A binder for this site on a DUF5615 domain-containing protein from Halobacteriales has to cover exposed aromatic and aliphatic side chains while accommodating the charged groups and backbone amides among them. The starting binder is a nanobody, numbered sequentially along its chain rather than by an antibody scheme. All structures and binding effects here are computed, not measured, and may be mistaken.

Target sequence: MRIIVDENVSDAVVNAVRAAGHELELVRDAYGTGTDDTEIESRAGEDARAVLTHDDDFLGLDAPHAPVLFMPDDSPSVARVASAINRMEDNGIDLTDGEFFVPDGWA

Starting nanobody: QVQLVESGGGLVQAGDSLRLSCAASGRDLSTYEMGWFRQAPGKERERVASISGDGGSTDYADSVKGRFTISRDNAKRTLYLQMNTLKPEDTAVYYCAAIDDYYKLYWGQGTQVTVSS

Backbone model:
């Protein structure tokens, strides 16, 4: 899975998801420091990337929008985040205009 | 296709009660975790309450704890939010939500709750 990672996501989560075989890039490296949420979502959609974030500003967006992988827990199990994303990809889940609460649904 | 339709919103006075309902259709949601979110104008959509598929586990935002009660009737495919002791700060559009086995979130279209002082 190709993923843009919001700046509040810990290095531990980034490293675990990347080690699981996913292509991750930080917002600051791809789009620049200070890129707002609207621009992040728009550019990720153009690049066919999902947004991995703790920021609930990405919830409730009008379609069309980039897929959102939202983590309600600020300190999730990094292994469970990676496993959830792998499970979604392994099962061919359609990400189009989706919002996904990883790894455990509601916090 | 999962469809969620909220009802029961309206204009009330501070201290009043309201009961929101969410009718679910399109598939059996009895294993889905469900919940209520709300969004005030110019603010982020925030979680209010959640309930497990079997109804055995509930959770509430601190701001509503003790005043709001989430429940579900899986035979009727309906989620409820009983809102007691309403305050002006509870004014928002309230959204029903469900999460499937692959973490996907489904939204209703929302129902307006307005609490005047």
């Amino acid at each position: 899975m190709r993923i843009i990672v919001d700046e509040n996501v810990s290095d531990a989560v980034v490293n675990a998801v990347r080690a699981a075989g996913h292509e991750l890039e930080l917002v600051r490296d791809a789009y620049g420091t200070g890129t707002d949420d609207t621009e992040i979502e728009s550019r990720a959609g153009e690049d066919a990337r999902a947004v991995l974030t703790h920021d609930d500003d990405f919830l409730g967006l009008d379609a069309p929008h980039a897929p959102v992988l939202f983590m309600p827990d600020d300190s999730p199990s990094v292994a469970r985040v990676a496993s959830a994303i792998n499970r979604m990809e392994d099962n061919g889940i359609d990400l189009t205009d989706g919002e996904f609460f990883v790894p455990d649904g509601w916090a | 296709q999962v469809q969620l339709v909220e009802s029961g919103g309206g204009l009330v006075q501070a201290g009043d009660s309201l009961r929101l309902s969410c009718a679910a259709s399109g598939r059996d949601l009895s294993t889905y975790e469900m919940g209520w979110f709300r969004q005030a104008p110019g603010k982020e959509r925030e979680r209010v309450a959640s309930i497990s598929g079997d109804g055995g586990s509930t959770d509430y935002a601190d701001s509503v704890k003790g005043r709001f009660t989430i429940s579900r009737d899986n035979a009727k495919r309906t989620l409820y939010l009983q809102m007691n002791t309403l305050k002006p700060e509870d004014t928002a559009v309230y959204y029903c939500a469900a999460i499937d086995d692959y973490y996907k979130l489904y939204w209703g279209q929302g129902t307006q709750v307005t609490v005047s002082s």

Each mutant is compared with the reference, the best design up to that point, which is initially the starting nanobody. All edits are in the binder.

Tyr103→Pro replaces a CDR3 residue that touches target Ala84, Met88, Phe100, Val102 and Pro103, hydrogen-bonds to Arg87 and pairs backbone to backbone with Phe101. The mutant is predicted to bind much more weakly, and no reliable pose emerges. Proline lacks both the aromatic ring and the backbone NH, so it probably disrupts packing and pairing together.

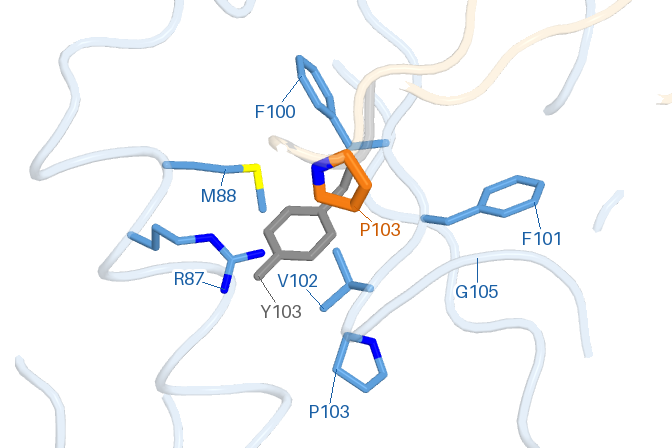
Tyr103→Pro near target Arg87, Met88, Phe100 and Phe101, with the old side chain gray, the new one orange and target residues blue. These views use one predicted model apiece and draw its polar contacts as dashes; the text counts only contacts that most of the models share.

Tyr102→Trp enlarges the neighboring CDR3 ring, which rests against target Arg87, Asn91 and Ile93 and hydrogen-bonds to Asn91. The edit is expected to hurt in this background. The binding geometry is uncertain, so contacts offer no explanation.

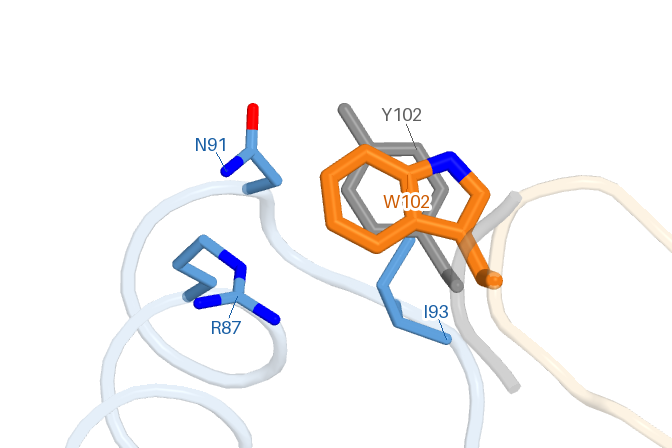
Tyr102→Trp beside target Arg87, Asn91 and Ile93.

Ile99→Gly + Tyr103→Phe removes a CDR3 side chain touching target Phe101, Gly105 and Trp106, along with the hydroxyl of binder Tyr103, a hydrogen-bond partner of target Arg87. This mutant is expected to be a much weaker binder and cannot be placed with confidence. Lost nonpolar packing, added loop flexibility or the missing hydroxyl could each contribute.

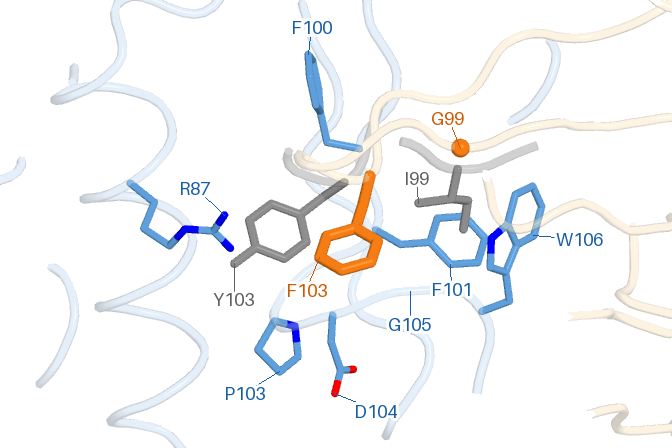
Ile99→Gly + Tyr103→Phe with target Arg87, Phe100, Phe101 and Trp106.

Tyr103→Val + Leu105→Phe alters both CDR3 residues that pair with the target backbone; the leucine pairs with target Glu99 and touches Phe101. Binding is predicted to be far weaker, with no dependable pose. Valine probably underfills the tyrosine's site, although the phenylalanine may also crowd the interface.

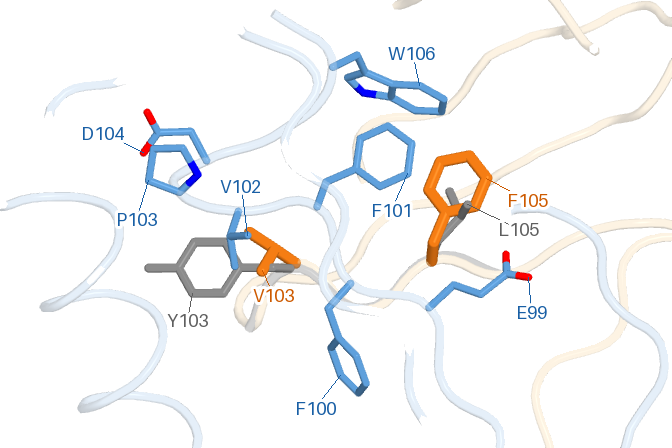
Tyr103→Val + Leu105→Phe with target Glu99, Phe100, Phe101 and Val102.

Glu33→Tyr + Ile99→Phe introduces rings at two positions bordering target Trp106, to which the CDR1 glutamate hydrogen-bonds. The pair is expected to hurt badly. No trustworthy complex results, and crowding around the target's indole is only one possible cause.

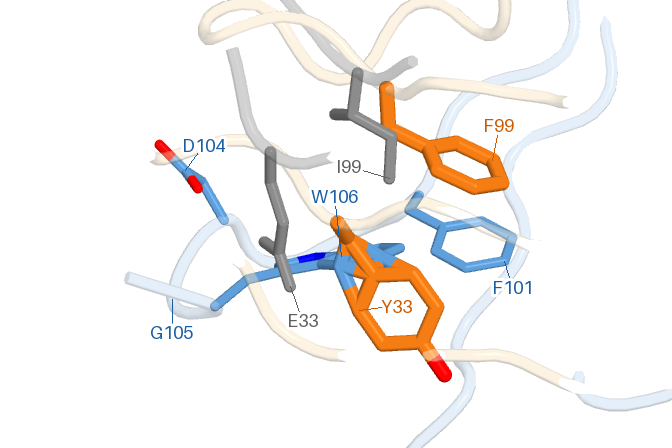
Glu33→Tyr + Ile99→Phe near target Phe101, Gly105 and Trp106.

Glu33→Ile + Ala97→Lys removes the same hydrogen-bonding glutamate and replaces a small CDR3 residue lying against target Trp106. The mutant is predicted to bind much more weakly, again without a settled pose. Burying a long, charged lysine would plausibly be costly, but neither edit is tested alone.

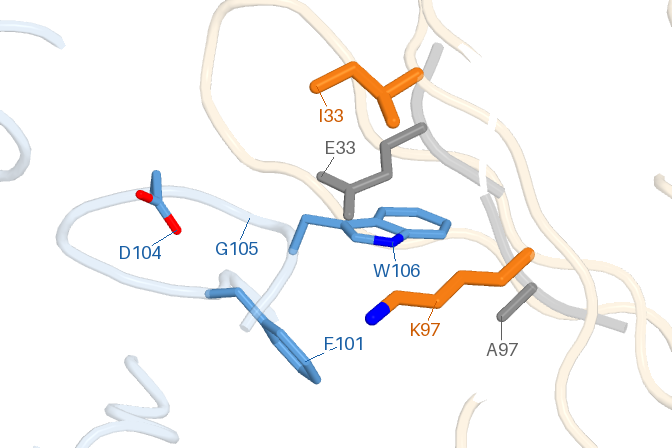
Glu33→Ile + Ala97→Lys near target Phe101, Gly105 and Trp106.

Gly35→Val + Leu105→Val changes a CDR1 glycine that grazes target Trp106 and the leucine that meets target Glu99 and Phe101. This mutant is predicted to bind more tightly and becomes the reference. Binder Val105 keeps the backbone pairing and adds contact with target Phe100, while Val35 makes no consistent contact. Binder Glu33 gains hydrogen bonds to the backbone of target Gly105 and Ala107, although binder Ala97 and Ile99 lose touch with Trp106. Valine's preference for extended backbone may suit the pairing, but the credit cannot be divided between the edits.

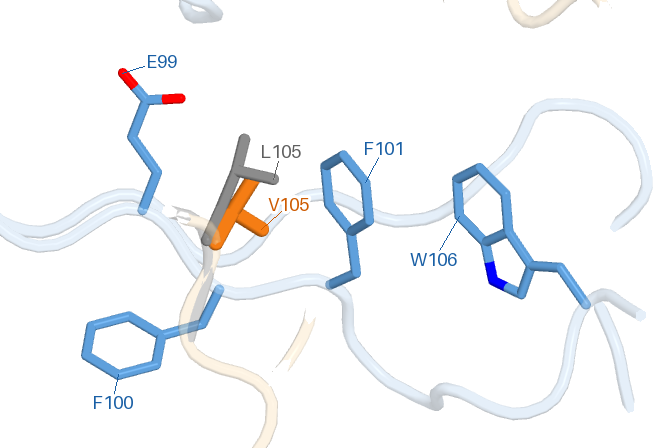
Leu105→Val with target Glu99, Phe100, Phe101 and Trp106.

Tyr103→Ile replaces the ring that now contacts target Ala84, Arg87, Met88, Phe100, Val102 and Asp104. A much weaker binder is expected, and its placement is unresolved. Hydrophobicity alone seems insufficient here, perhaps because isoleucine lacks tyrosine's reach and flat face.

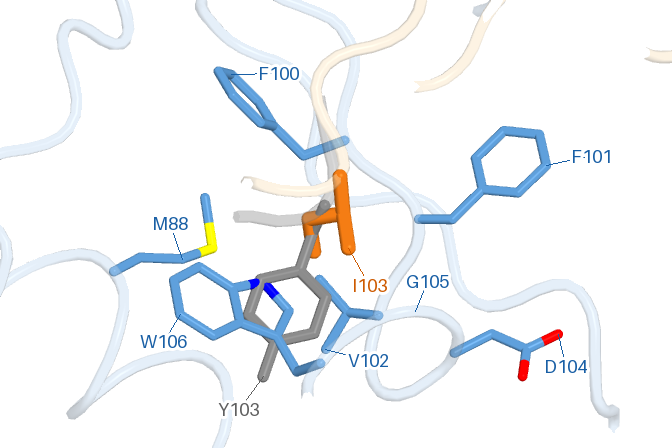
Tyr103→Ile with target Met88, Phe100, Phe101 and Val102.

Lys104→Phe changes a CDR3 residue lying against target Phe100. The edit is expected to hurt. The new ring retains that contact and reaches target Gly98, while binder Ser57 loses a hydrogen bond to the backbone of target Ala107. Lysine's positive charge may suit this acidic target better than extra aromatic surface does.

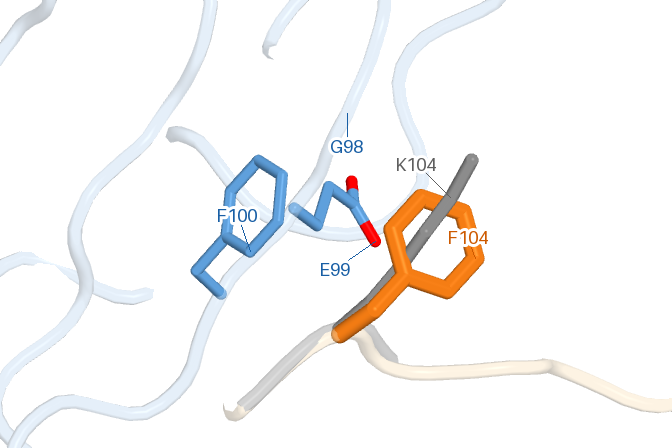
Lys104→Phe beside target Gly98, Glu99 and Phe100.

Tyr102→Glu + Tyr103→Trp replaces both tyrosines that lie against the target helix bearing Arg87, Met88 and Asn91. The mutant is predicted to bind far more weakly and has no credible pose. Glutamate gives up aromatic packing and tryptophan may be too wide for its site; either could be responsible.

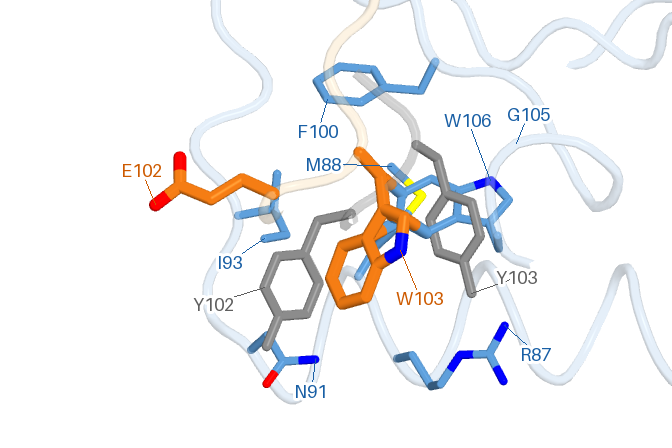
Tyr102→Glu + Tyr103→Trp with target Arg87, Met88, Asn91, Ile93 and Phe100.

Tyr102→Trp returns, now alongside binder Val35 and Val105, with the tyrosine still touching target Arg87, Asn91 and Ile93. Here it is expected to help, and the mutant becomes the reference. The indole keeps these neighbors but not the hydrogen bond to Asn91. Binder Val35 and Asp59 gain contact with target Trp106, while some bonds to the target's C-terminal backbone disappear. Given its earlier result, the larger ring apparently pays off only in a suitable background, perhaps through a shift in how the nanobody sits.

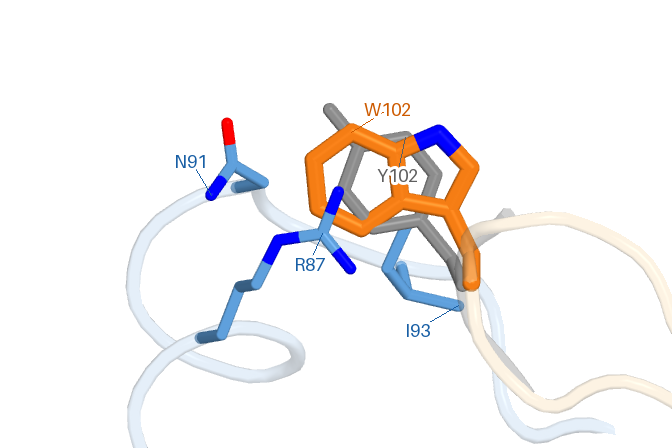
Tyr102→Trp with target Arg87, Asn91 and Ile93.

Ile99→Arg + Val105→Leu changes two residues flanking target Phe101; the valine also touches target Glu99 and Phe100. The pair is expected to hurt severely. Arginine hydrogen-bonds to the backbone of target Phe101 and Pro103, but leucine keeps side-chain packing only with Phe101, and binder Tyr103 loses contact with target Arg87. The new polar bonds probably fail to repay the poorer packing and the cost of desolvating arginine.

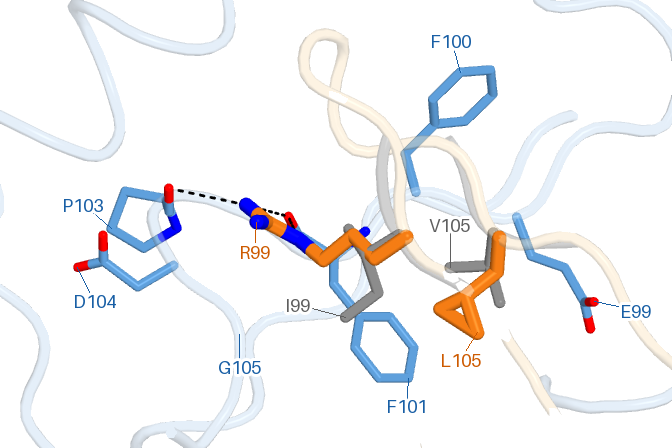
Ile99→Arg + Val105→Leu with target Glu99, Phe100, Phe101 and Pro103.

Ser57→Gly + Asp59→Tyr alters CDR2 residues that touch target Ala107 and Trp106, respectively. The result is expected to be a much weaker binder. Both new residues only skim Trp106, and binder Glu33 trades its backbone partners at target Trp106 and Ala107 for Gly105. A looser hold on the target's tail may outweigh a new salt bridge between binder Arg47 and target Asp73.

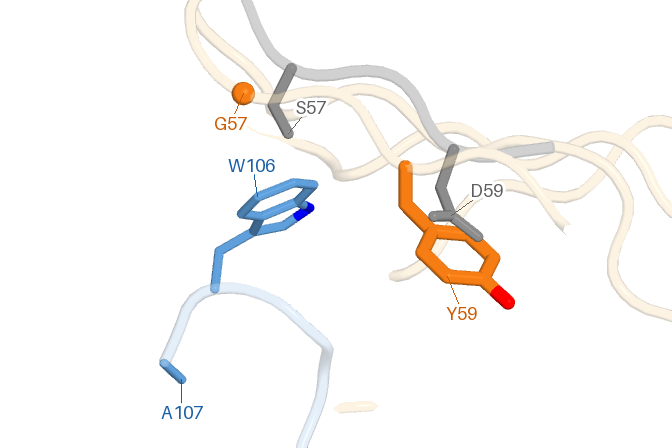
Ser57→Gly + Asp59→Tyr near target Trp106 and Ala107.

Asp101→Gln changes a CDR3 residue whose backbone hydrogen-bonds to target Arg87. The mutant is predicted to bind much more weakly. Glutamine scarcely reaches Arg87, binder Glu33 loses target Ala107, and binder Phe37 loses target Trp106. Since the original bond involves the backbone, aspartate may act by shaping the loop or through general attraction to the arginine.

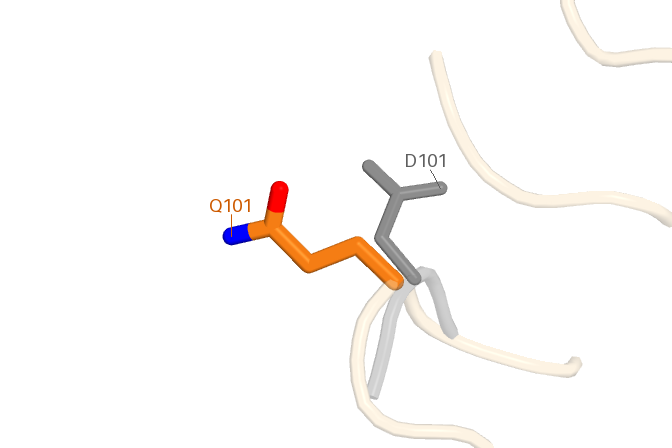
Asp101→Gln, with no target residue near enough to be drawn.

Glu33→Asp + Ser57→Asn shortens the glutamate that bonds to the backbone of target Trp106 and Ala107, and enlarges the serine beside Ala107. Much weaker binding is predicted. Aspartate still hydrogen-bonds to Trp106, but asparagine makes only marginal contact, and binder Val35 and Phe37 both lose that tryptophan. The target's tail seems to be drawn away from its nonpolar partners, though either edit could cause this.

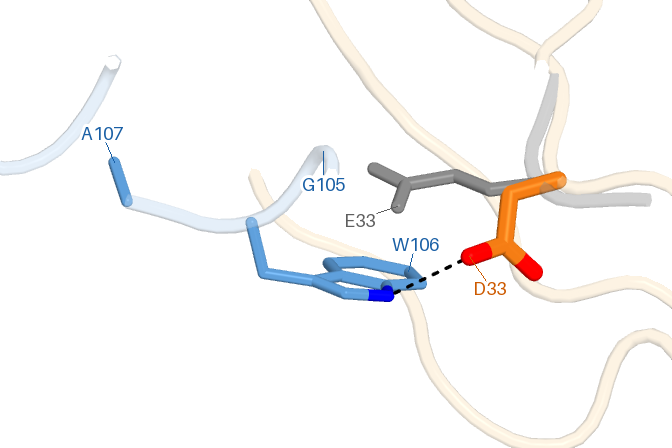
Glu33→Asp beside target Gly105, Trp106 and Ala107.

Met34→Tyr + Val35→Ala changes a CDR1 methionine with no persistent target contact and the valine touching target Trp106. This mutant is expected to be a stronger binder and becomes the reference. Tyrosine only brushes Trp106, while alanine stays against it and binder Ala97 and Val105 now meet it too. Binder Ile99 regains target Gly105, and Glu33 gives up its bonds to the target's tail. The smaller residue may let the indole settle deeper, although an indirect effect of the tyrosine cannot be excluded.

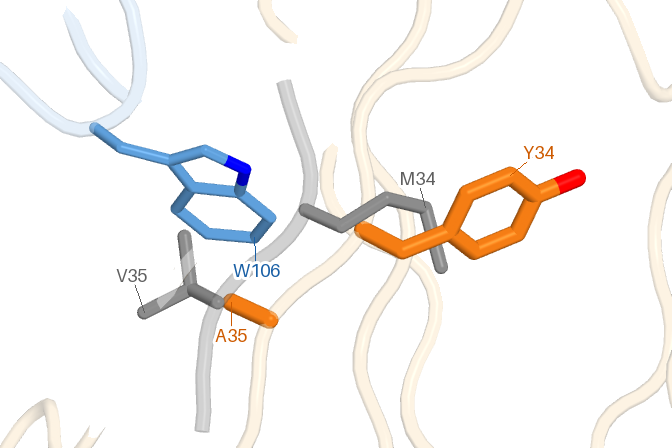
Met34→Tyr + Val35→Ala near target Trp106.

Ala97→Tyr places a large ring where a methyl group meets target Trp106. The edit is expected to hurt greatly. Tyrosine contacts target Phe101 instead, while binder Ala35 loses Trp106 and binder Phe37 loses Phe101. The ring probably takes up space that the target's own aromatic side chains need.

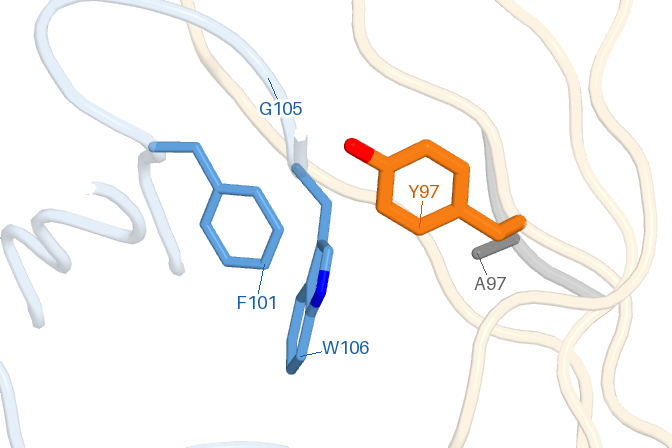
Ala97→Tyr with target Phe101, Gly105 and Trp106.

Tyr103→Arg replaces the ring that touches target Ala84, Met88, Phe100, Val102 and Pro103 and hydrogen-bonds to Arg87. The mutant is predicted to bind more weakly. Arginine preserves the pairing with target Phe101 and bonds to the backbone of Pro103, but it leaves the nonpolar patch and sits near target Arg87, which loses its bond to binder Asp101. Lost packing and charge repulsion are the likely costs.

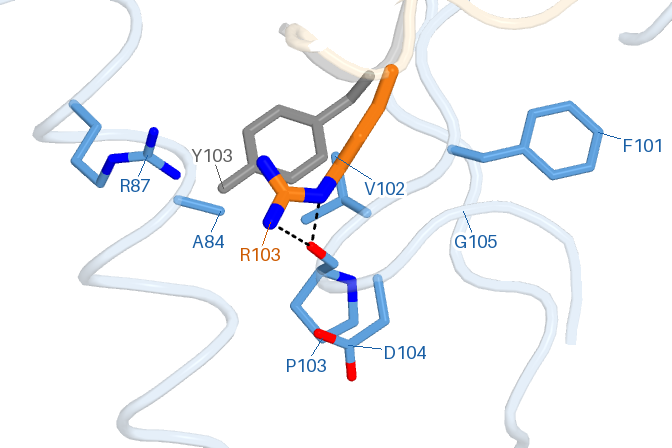
Tyr103→Arg with target Ala84, Arg87, Phe101 and Pro103.

The best design overall carries Met34→Tyr + Gly35→Ala + Tyr102→Trp + Leu105→Val. It is predicted to bind much more tightly than the starting nanobody, and its interface is modelled with confidence.

Final nanobody: QVQLVESGGGLVQAGDSLRLSCAASGRDLSTYEYAWFRQAPGKERERVASISGDGGSTDYADSVKGRFTISRDNAKRTLYLQMNTLKPEDTAVYYCAAIDDWYKVYWGQGTQVTVSS

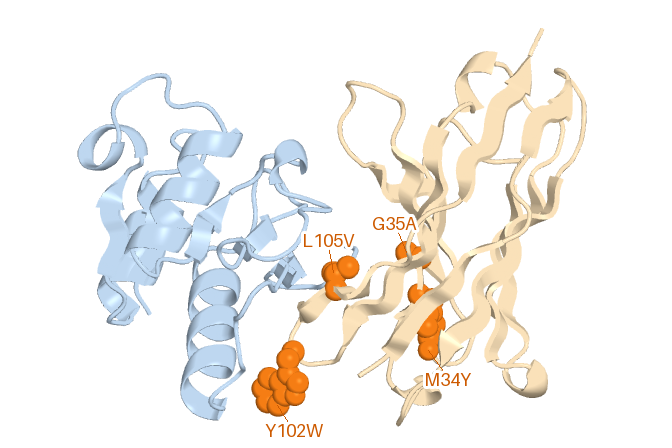
The whole final complex, with the target pale blue, the binder pale orange and side chains that differ from the start as orange spheres.

The predictions favor a CDR3 that pairs its backbone with target Glu99 and Phe101, through binder positions 105 and 103. Position 103 calls for tyrosine, which covers the nonpolar patch around target Met88 and Phe100 and bonds to Arg87; every mutant lacking it fares worse. Valine is favored at 105, though it is never tested alone. An aromatic ring suits 102, against target Arg87, Asn91 and Ile93, with tryptophan preferred only after the edits at 35 and 105. Binder Asp101 and Lys104 are best retained, and framework Trp107 supplies a hydrogen bond to target Glu99.

Target Trp106 and Phe101 appear to need a roomy, largely nonpolar recess, formed by alanines at binder 35 and 97 together with Phe37, Ser50, Ile99 and Val105. The predictions argue against bulk at 97, positive charge at 103 beside target Arg87, and trading nonpolar packing for extra polar bonds. They also favor leaving binder Glu33, Ser57, Asp59 and Ile99 unchanged, although that evidence comes only from paired edits.